# Substitutions in a nanobody against Sigma-70 region 4

The target was Sigma-70, region 4, from Methanotrichaceae.

Target sequence: MLPPFIYRGDSFQGITSEPESALKDAILLRLRLISGFNAEEKFPRIDARVSIGVGEIDRLPDEGYRLGDVGEMNGEAFEYSGLQLDRIKNERRNLAVKTPWEETNQELEIHCKMIDRLIDRWTKKKCEAVMYRLEGRTLKEIGEMLNIDGSAVHYRLAQTDYEIVELIIQRYSDVIRNKAEMCGSDEDPGFR

Starting nanobody, numbered sequentially along the chain: EVQLVESGGGLVQPGGSLTLSCAASGFSFLFSAMAWYRQAPGKKRELVAGISLFDRTNYMDSVKGRFTISRDNAKNSVYLQMNSLRAEDTAVYYCATTTLFSFKRDLALVDYDLWGQGTLVTVSS

Co-folded model of the target and the binder:
Amino acid sequence: MLPPFIYRGDSFQGITSEPESALKDAILLRLRLISGFNAEEKFPRIDARVSIGVGEIDRLPDEGYRLGDVGEMNGEAFEYSGLQLDRIKNERRNLAVKTPWEETNQELEIHCKMIDRLIDRWTKKKCEAVMYRLEGRTLKEIGEMLNIDGSAVHYRLAQTDYEIVELIIQRYSDVIRNKAEMCGSDEDPGFR
Amino acid sequence: EVQLVESGGGLVQPGGSLTLSCAASGFSFLFSAMAWYRQAPGKKRELVAGISLFDRTNYMDSVKGRFTISRDNAKNSVYLQMNSLRAEDTAVYYCATTTLFSFKRDLALVDYDLWGQGTLVTVSS
Repeated sequence: MLPPFIYRGDSFQGITSEPESALKDAILLRLRLISGFNAEEKFPRIDARVSIGVGEIDRLPDEGYRLGDVGEMNGEAFEYSGLQLDRIKNERRNLAVKTPWEETNQELEIHCKMIDRLIDRWTKKKCEAVMYRLEGRTLKEIGEMLNIDGSAVHYRLAQTDYEIVELIIQRYSDVIRNKAEMCGSDEDPGFR
Repeated sequence: EVQLVESGGGLVQPGGSLTLSCAASGFSFLFSAMAWYRQAPGKKRELVAGISLFDRTNYMDSVKGRFTISRDNAKNSVYLQMNSLRAEDTAVYYCATTTLFSFKRDLALVDYDLWGQGTLVTVSS
């Protein structure tokens, strides 16, 4: 089982047992908030600052858990996300991931900065379309959901460079999976 | 305060249809998975349908093709359209959500911590 991790935003904190998807999930959250319930530009643009810590969690509440109820959470992932959140707030960034692996952290800094730059340039409607695309919807399905044709979806997405975001997400997932497998198998009999 | 209020239950003949509604107040459900559960007499509560904050849906096998979950973000509401109703669909139906931020893909595994009072659906000949 992959180690649990936690991420923390300005108004959000949560736990997932799927650390491989944490970057994708953070991006999807931001796109959901930015696009809102109506993606027209006249409605407010709301974003989130998301800090992801990958690591172990020492204690969880044994009952239901509400937003803002964070006093009982402890562990490596929680520490990483909290310290990092303060740092990126000072750097005026909206996304960061910290892991136990420094080389991975160095790469992720570049990737998270690029993602911030891309998202900052997208309209709310582009954010909406990218959100559904990253969720795995086809261009046809997105067109049906948005009541536009598939070529209009293609054109909207083509203006985003969202394929760069997909590559970053895929790279993140592959790296975390590989590192988690190495940590999960603490034995090393083949290399004596 | 944070509340979920169900409505739309009632008595219906087999083969009939009902639409259940669940209105949320006191929070924005943009950050939450929403679900419909049901509990028949003498049975455990079971997930009927769920919808993620990204509009991905899950259904229990026995209702696929007959029930549809949807949400209306502007009205802070979630709906369950129930078609081709059967006697075994008779139950109290509950709306549920979580205030814990969750990305679980299996909506049956989400820890729902806020529940409505339930609405009774009776399917009888």

All structures and binding changes described here came from a model's prediction for each variant, and none was measured.

## 1. L100->G

With L100->G in the nanobody's CDR3, predicted binding was essentially unchanged, and the starting design remained the incumbent, the best design so far. The model could not place that design reliably on the target, so the leucine had no dependable contacts for comparison. The glycine, which lacks a side chain, only grazed target L67.

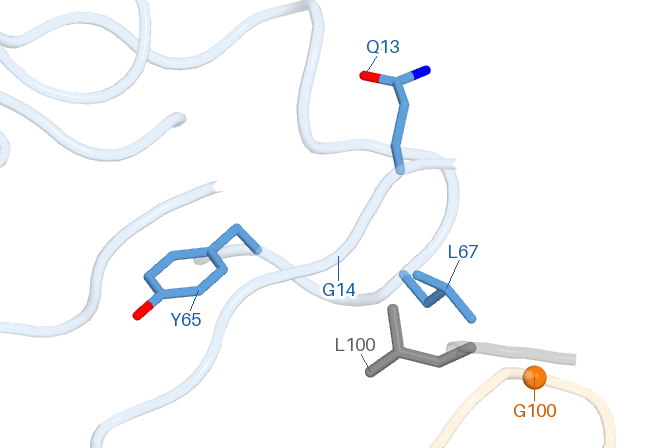
L100->G is shown with the old side chain in gray, the new residue in orange, and target Q13, G14, Y65 and L67 in blue. Dashes in these pictures mark polar contacts in a single prediction; a bond that most other predictions lack is treated as absent in the text.

## 2. F54->R

The CDR2 substitution F54->R ranked lower than the incumbent and was dropped. It exchanged an aromatic ring for a long, positively charged side chain. Neither design settled into a trustworthy pose, so no particular contact could account for the decline.

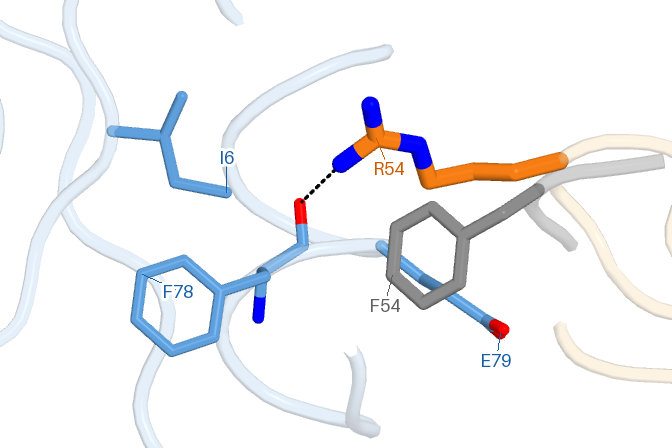
F54->R is shown near target I6, F78 and E79, with the old binder superimposed on the new pose.

## 3. D55->S

Predicted binding was reduced by D55->S, also in CDR2, and the aspartate stayed. Serine kept the position small and polar but removed its negative charge. That charge may have been useful, although with both poses uncertain, no partner could be assigned to it.

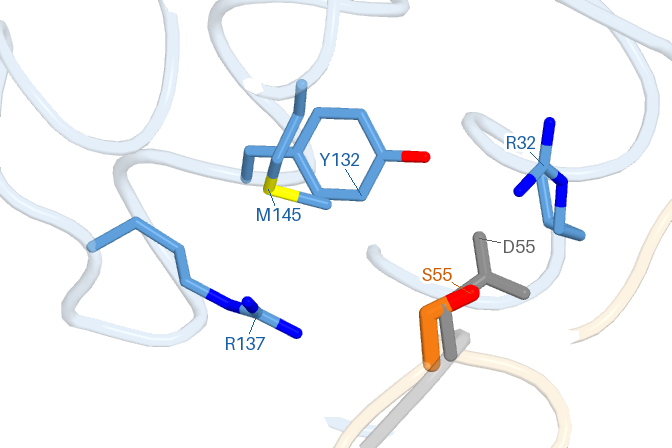
D55->S is shown with target R32, Y132, R137 and M145.

## 4. D55->R

Reversing the same charge with D55->R came out behind in the prediction, leaving the starting design in place. Again there was no reliable pose to interpret. Together, the serine and arginine variants suggested that this position preferred a short acidic side chain.

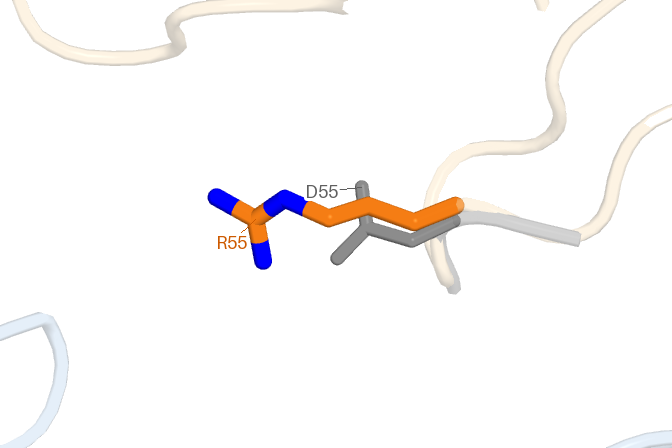
D55->R is shown with the old binder overlaid on the new pose and no target residue within drawing distance.

## 5. S28->I

S28->I in CDR1 improved predicted binding, and the variant became the incumbent. Where the serine design had lacked a well-defined placement, the isoleucine now rested against target I6. Replacing a small hydroxyl-bearing side chain with a branched hydrocarbon plausibly supplied a nonpolar contact that helped locate the nanobody.

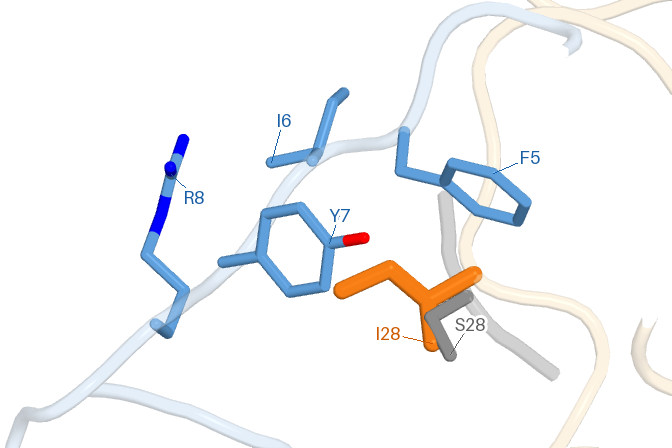
S28->I is shown beside target F5, I6, Y7 and R8.

## 6. D55->R

Tried in the design carrying I28, D55->R was computed to be strongly unfavorable and was discarded. In the incumbent, D55 formed a salt bridge with target R32, a hydrogen bond to target Y132 and a backbone hydrogen bond to target R137. With arginine, the model no longer placed the nanobody reliably. A longer, positive side chain was probably a poor match for a site already lined with arginines.

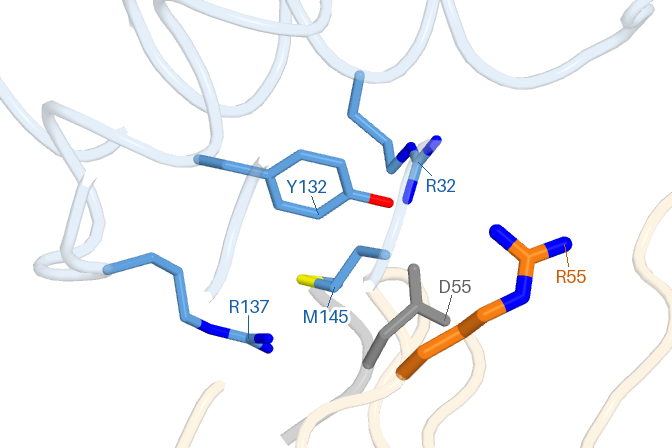
D55->R is shown among target R32, Y132, R137 and M145, with the variant superimposed on the earlier pose.

## 7. F101->R

F101->R in CDR3 ranked far lower, and the incumbent stood. The phenylalanine had lain against target F12, L29 and Y65, while its backbone hydrogen-bonded to that of Y65. The arginine variant had no dependable pose. Burying a charge among these largely nonpolar side chains would mean stripping away its water with little compensation, a likely reason for the loss.

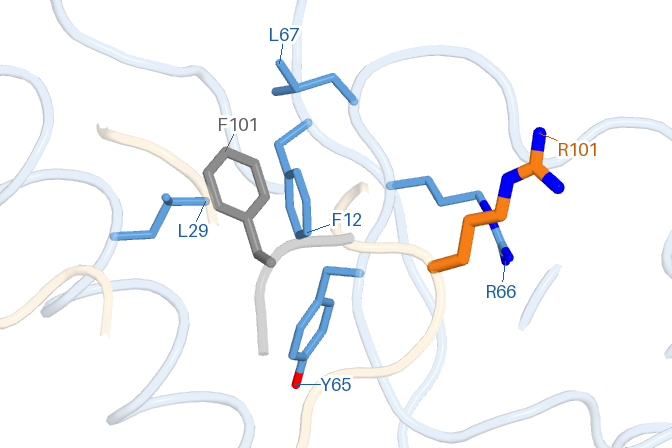
F101->R is shown with target F12, L29, Y65, R66 and L67, with the variant overlaid on the earlier pose.

## 8. G26->I

The CDR1 substitution G26->I was predicted to be harmful and was not kept. Glycine had brushed target P4, whereas isoleucine found no consistent partner, and nearby binder L30 lost its contact with target G36. Glycine permits backbone shapes that a branched residue resists, so the substitution may have disturbed the loop without adding any packing of its own.

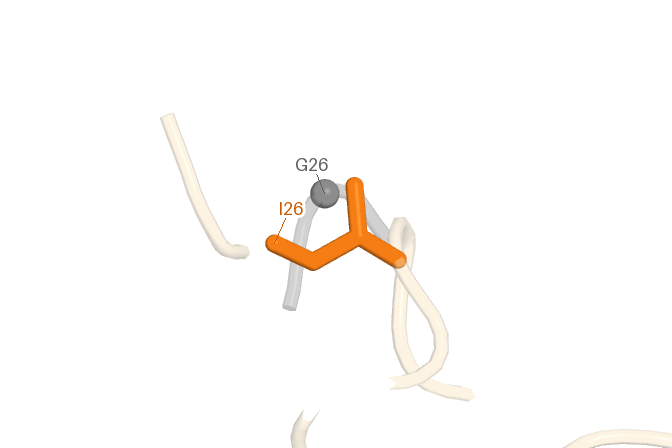
G26->I is shown with the old binder superimposed on the new pose and no target residue near enough to draw.

## 9. R105->H

R105->H in CDR3 was predicted to be harmless but offered no advantage, so arginine was retained. Neither side chain held a persistent contact with the target in this comparison. That was consistent with the position tolerating a shorter, mostly uncharged residue in this background.

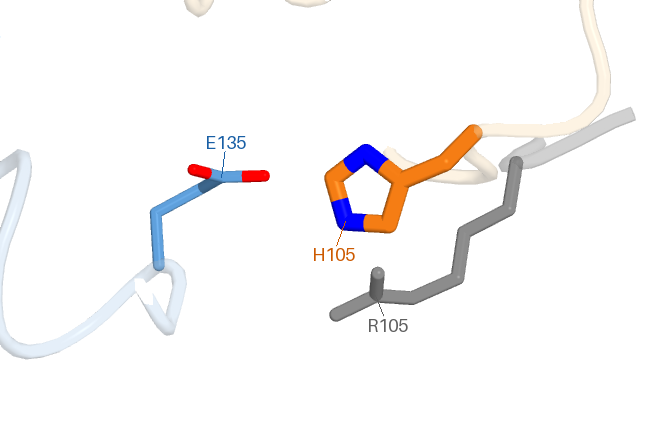
R105->H is shown with target E135.

## 10. L100->E

Predicted binding was sharply reduced by L100->E in CDR3, and the variant was set aside. Leucine had packed against target R66. Although glutamate might have seemed a natural partner for an arginine, the pose became uncertain. Perhaps the leucine used the nonpolar part of R66, where a charge was costly. The neutral result with glycine would fit that reading, though it came from a poorly placed design.

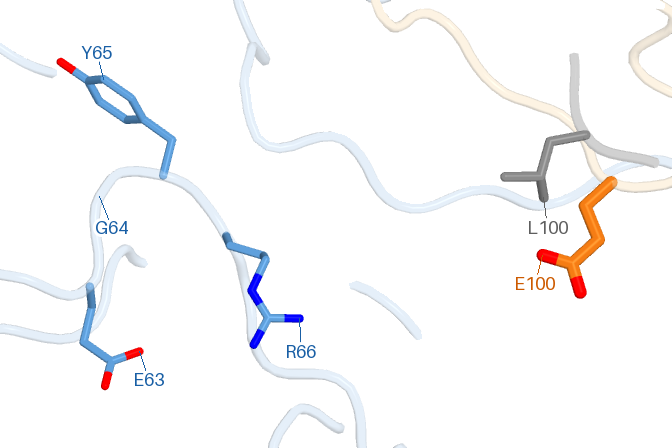
L100->E is shown beside target E63, G64, Y65 and R66.

## 11. F101->I

F101->I came out ahead in the prediction and joined I28 in the incumbent. Isoleucine gave up the ring's contact with target F12 but preserved the packing against target L29 and Y65 and the main-chain hydrogen bond with Y65.

Elsewhere, binder L30 reached target L33 and binder F31 reached target L29 and L67, while binder L53 lost its packing against target R32. A smaller side chain that, unlike arginine, remained nonpolar may have let CDR1 sit closer to the target.

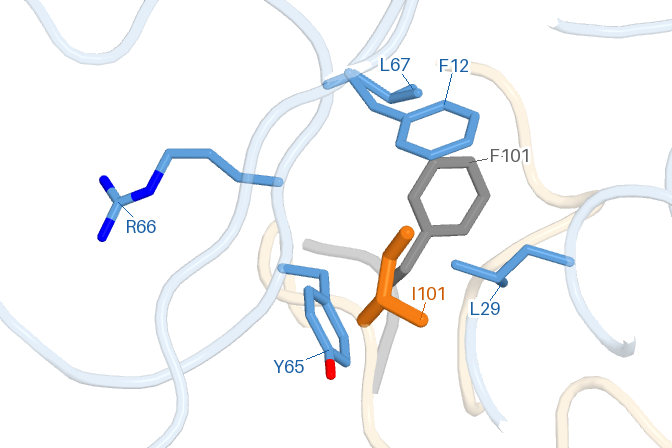
F101->I is shown with target F12, L29, Y65, R66 and L67.

## 12. F103->L

The CDR3 variant F103->L ranked about level with the incumbent, which kept its phenylalanine. Leucine maintained contact with target D25, L29 and Y65 but did not reach target L28. Binder I101 traded target L29 for F12, and binder L53 again leaned on target R32. The salt bridge from binder D55 to R32 disappeared, as did a hydrogen bond that binder R105 by then made to the backbone of target E135. These gains and losses may have roughly cancelled.

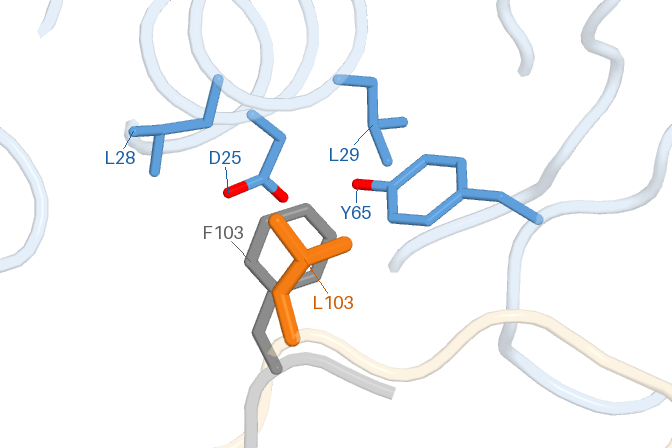
F103->L is shown against target D25, L28, L29 and Y65.

## 13. F31->I

F31->I in CDR1 was computed to be favorable and was carried forward with I28 and I101. Phenylalanine had touched target L29, R32, L33 and L67. Isoleucine kept L29 and L33, released the others and added target F12.

Binder I101 also regained F12, binder L53 packed against target R32, and framework A74 met target F37. The compact side chain seemed to allow a better overall nonpolar fit, even though binder D55 lost its salt bridge to R32 and binder F103 lost contact with target L28.

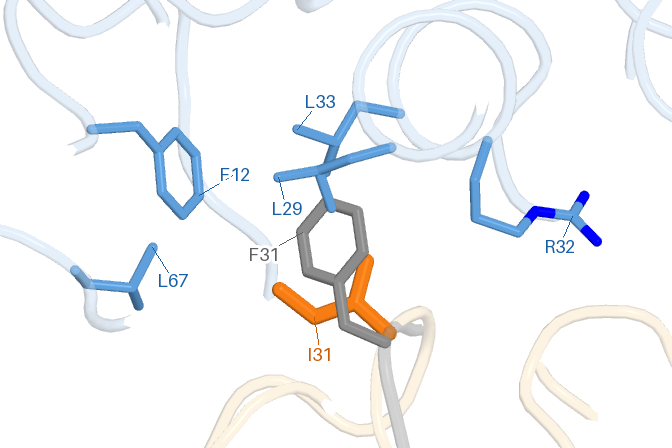
F31->I is shown among target F12, L29, R32, L33 and L67.

## 14. L30->I

At the neighboring CDR1 position, L30->I ranked lower and was not adopted. Leucine had covered target R32, L33 and G36. Its isomer kept R32 and G36 but missed L33, and the pose shifted. Moving the branch closer to the backbone probably spoiled the fit to this helix, and the return of the salt bridge between binder D55 and target R32 did not make up the difference.

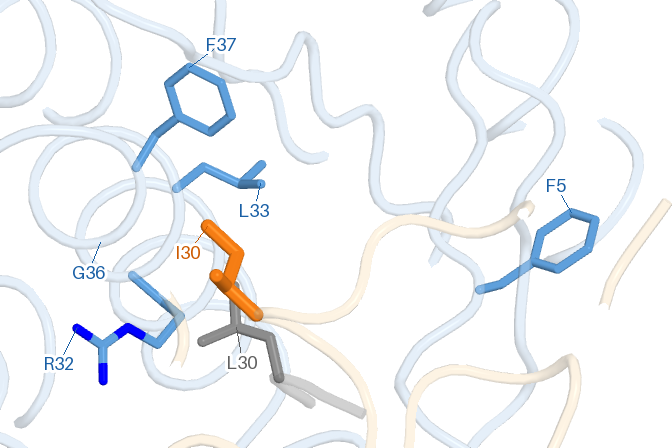
L30->I is shown with target F5, R32, L33, G36 and F37.

## 15. R56->E

R56->E in CDR2 came out far behind in the prediction, so the incumbent was retained. The arginine had formed a salt bridge with target E135, hydrogen-bonded to its backbone, and lain against both E135 and target R137, despite sharing the latter's charge. With glutamate, no credible pose emerged. Any attraction to R137 was apparently outweighed by losing those interactions and setting an acid beside E135.

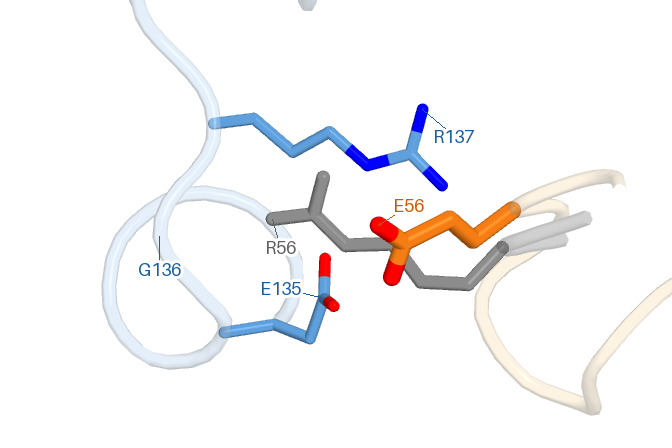
R56->E is shown beside target E135, G136 and R137.

## 16. R56->G

Removing the side chain with R56->G was predicted to be very harmful, and arginine again stayed. Glycine made only glancing contact with target R137 and none with target E135. Binder L53 stopped packing against target R32, although binder D55 recovered its salt bridge there. Because glycine introduced no repelling charge, the result implied that the arginine's own contacts mattered.

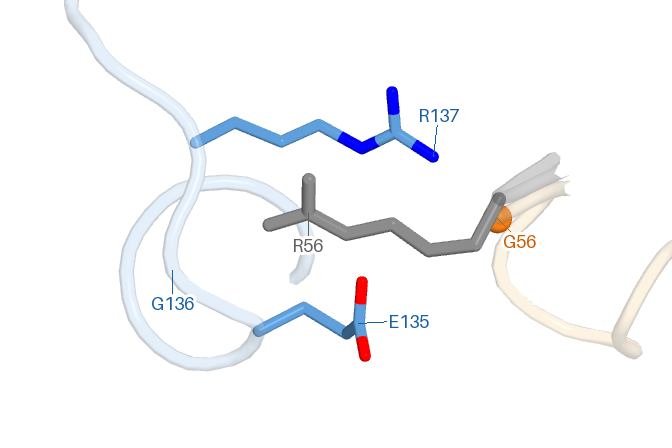
R56->G is shown with target E135, G136 and R137.

## 17. L53->K

L53->K in CDR2 greatly reduced predicted binding and was rejected. Like leucine, lysine packed against target R32 and made a backbone hydrogen bond to it. Target F37 lost its contact with binder A74 and gained one with binder L30, while binder L100 met target Y65. These modest changes did not explain so large a drop, though repulsion between lysine and R32 was a possible cause.

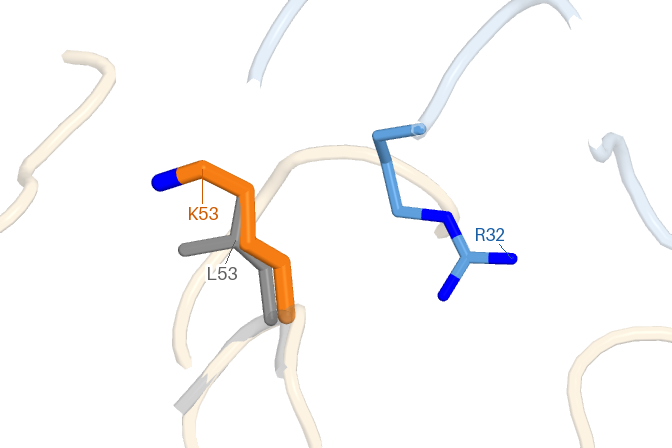
L53->K is shown next to target R32.

## The final design

The best design overall combined S28->I + F31->I + F101->I. It ranked far higher than the starting nanobody, and its interface was predicted with confidence.

Final sequence: EVQLVESGGGLVQPGGSLTLSCAASGFIFLISAMAWYRQAPGKKRELVAGISLFDRTNYMDSVKGRFTISRDNAKNSVYLQMNSLRAEDTAVYYCATTTLISFKRDLALVDYDLWGQGTLVTVSS

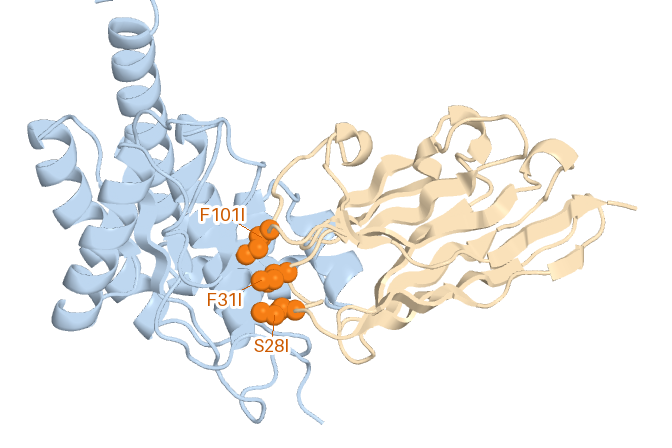
The whole final complex is shown with the target in pale blue, the binder in pale orange and the side chains that differ from the start as orange spheres.

## What the target wanted from a binder

The predictions favored nonpolar side chains over target F12, L29 and L33. Isoleucine outranked phenylalanine at binder positions 31 and 101, whereas leucine outranked isoleucine at 30, so shape appeared to matter along with hydrophobicity. Binder position 103, against target D25 and L29, accepted phenylalanine or leucine. Isoleucine was also favored at 28, although its contact with target I6 was not evident in the final interface.

In CDR2, the predictions favored leucine at 53 against target R32, aspartate at 55 hydrogen-bonding to target Y132 and R137, and arginine at 56 paired with target E135. The salt bridge from D55 to target R32 did not track the ranking. Binder F54 lay against target L28, M131 and E135 and was preferred to arginine. In the final model, binder R105 also formed a salt bridge with target E135, and framework N73 and A74 touched target F37, but the value of these contacts was not isolated.

The substitutions to avoid, according to the predictions, were those that put a charge at binder positions 53, 54, 100 or 101, removed or reversed the charge at 55 or 56, or placed a bulky isoleucine at G26.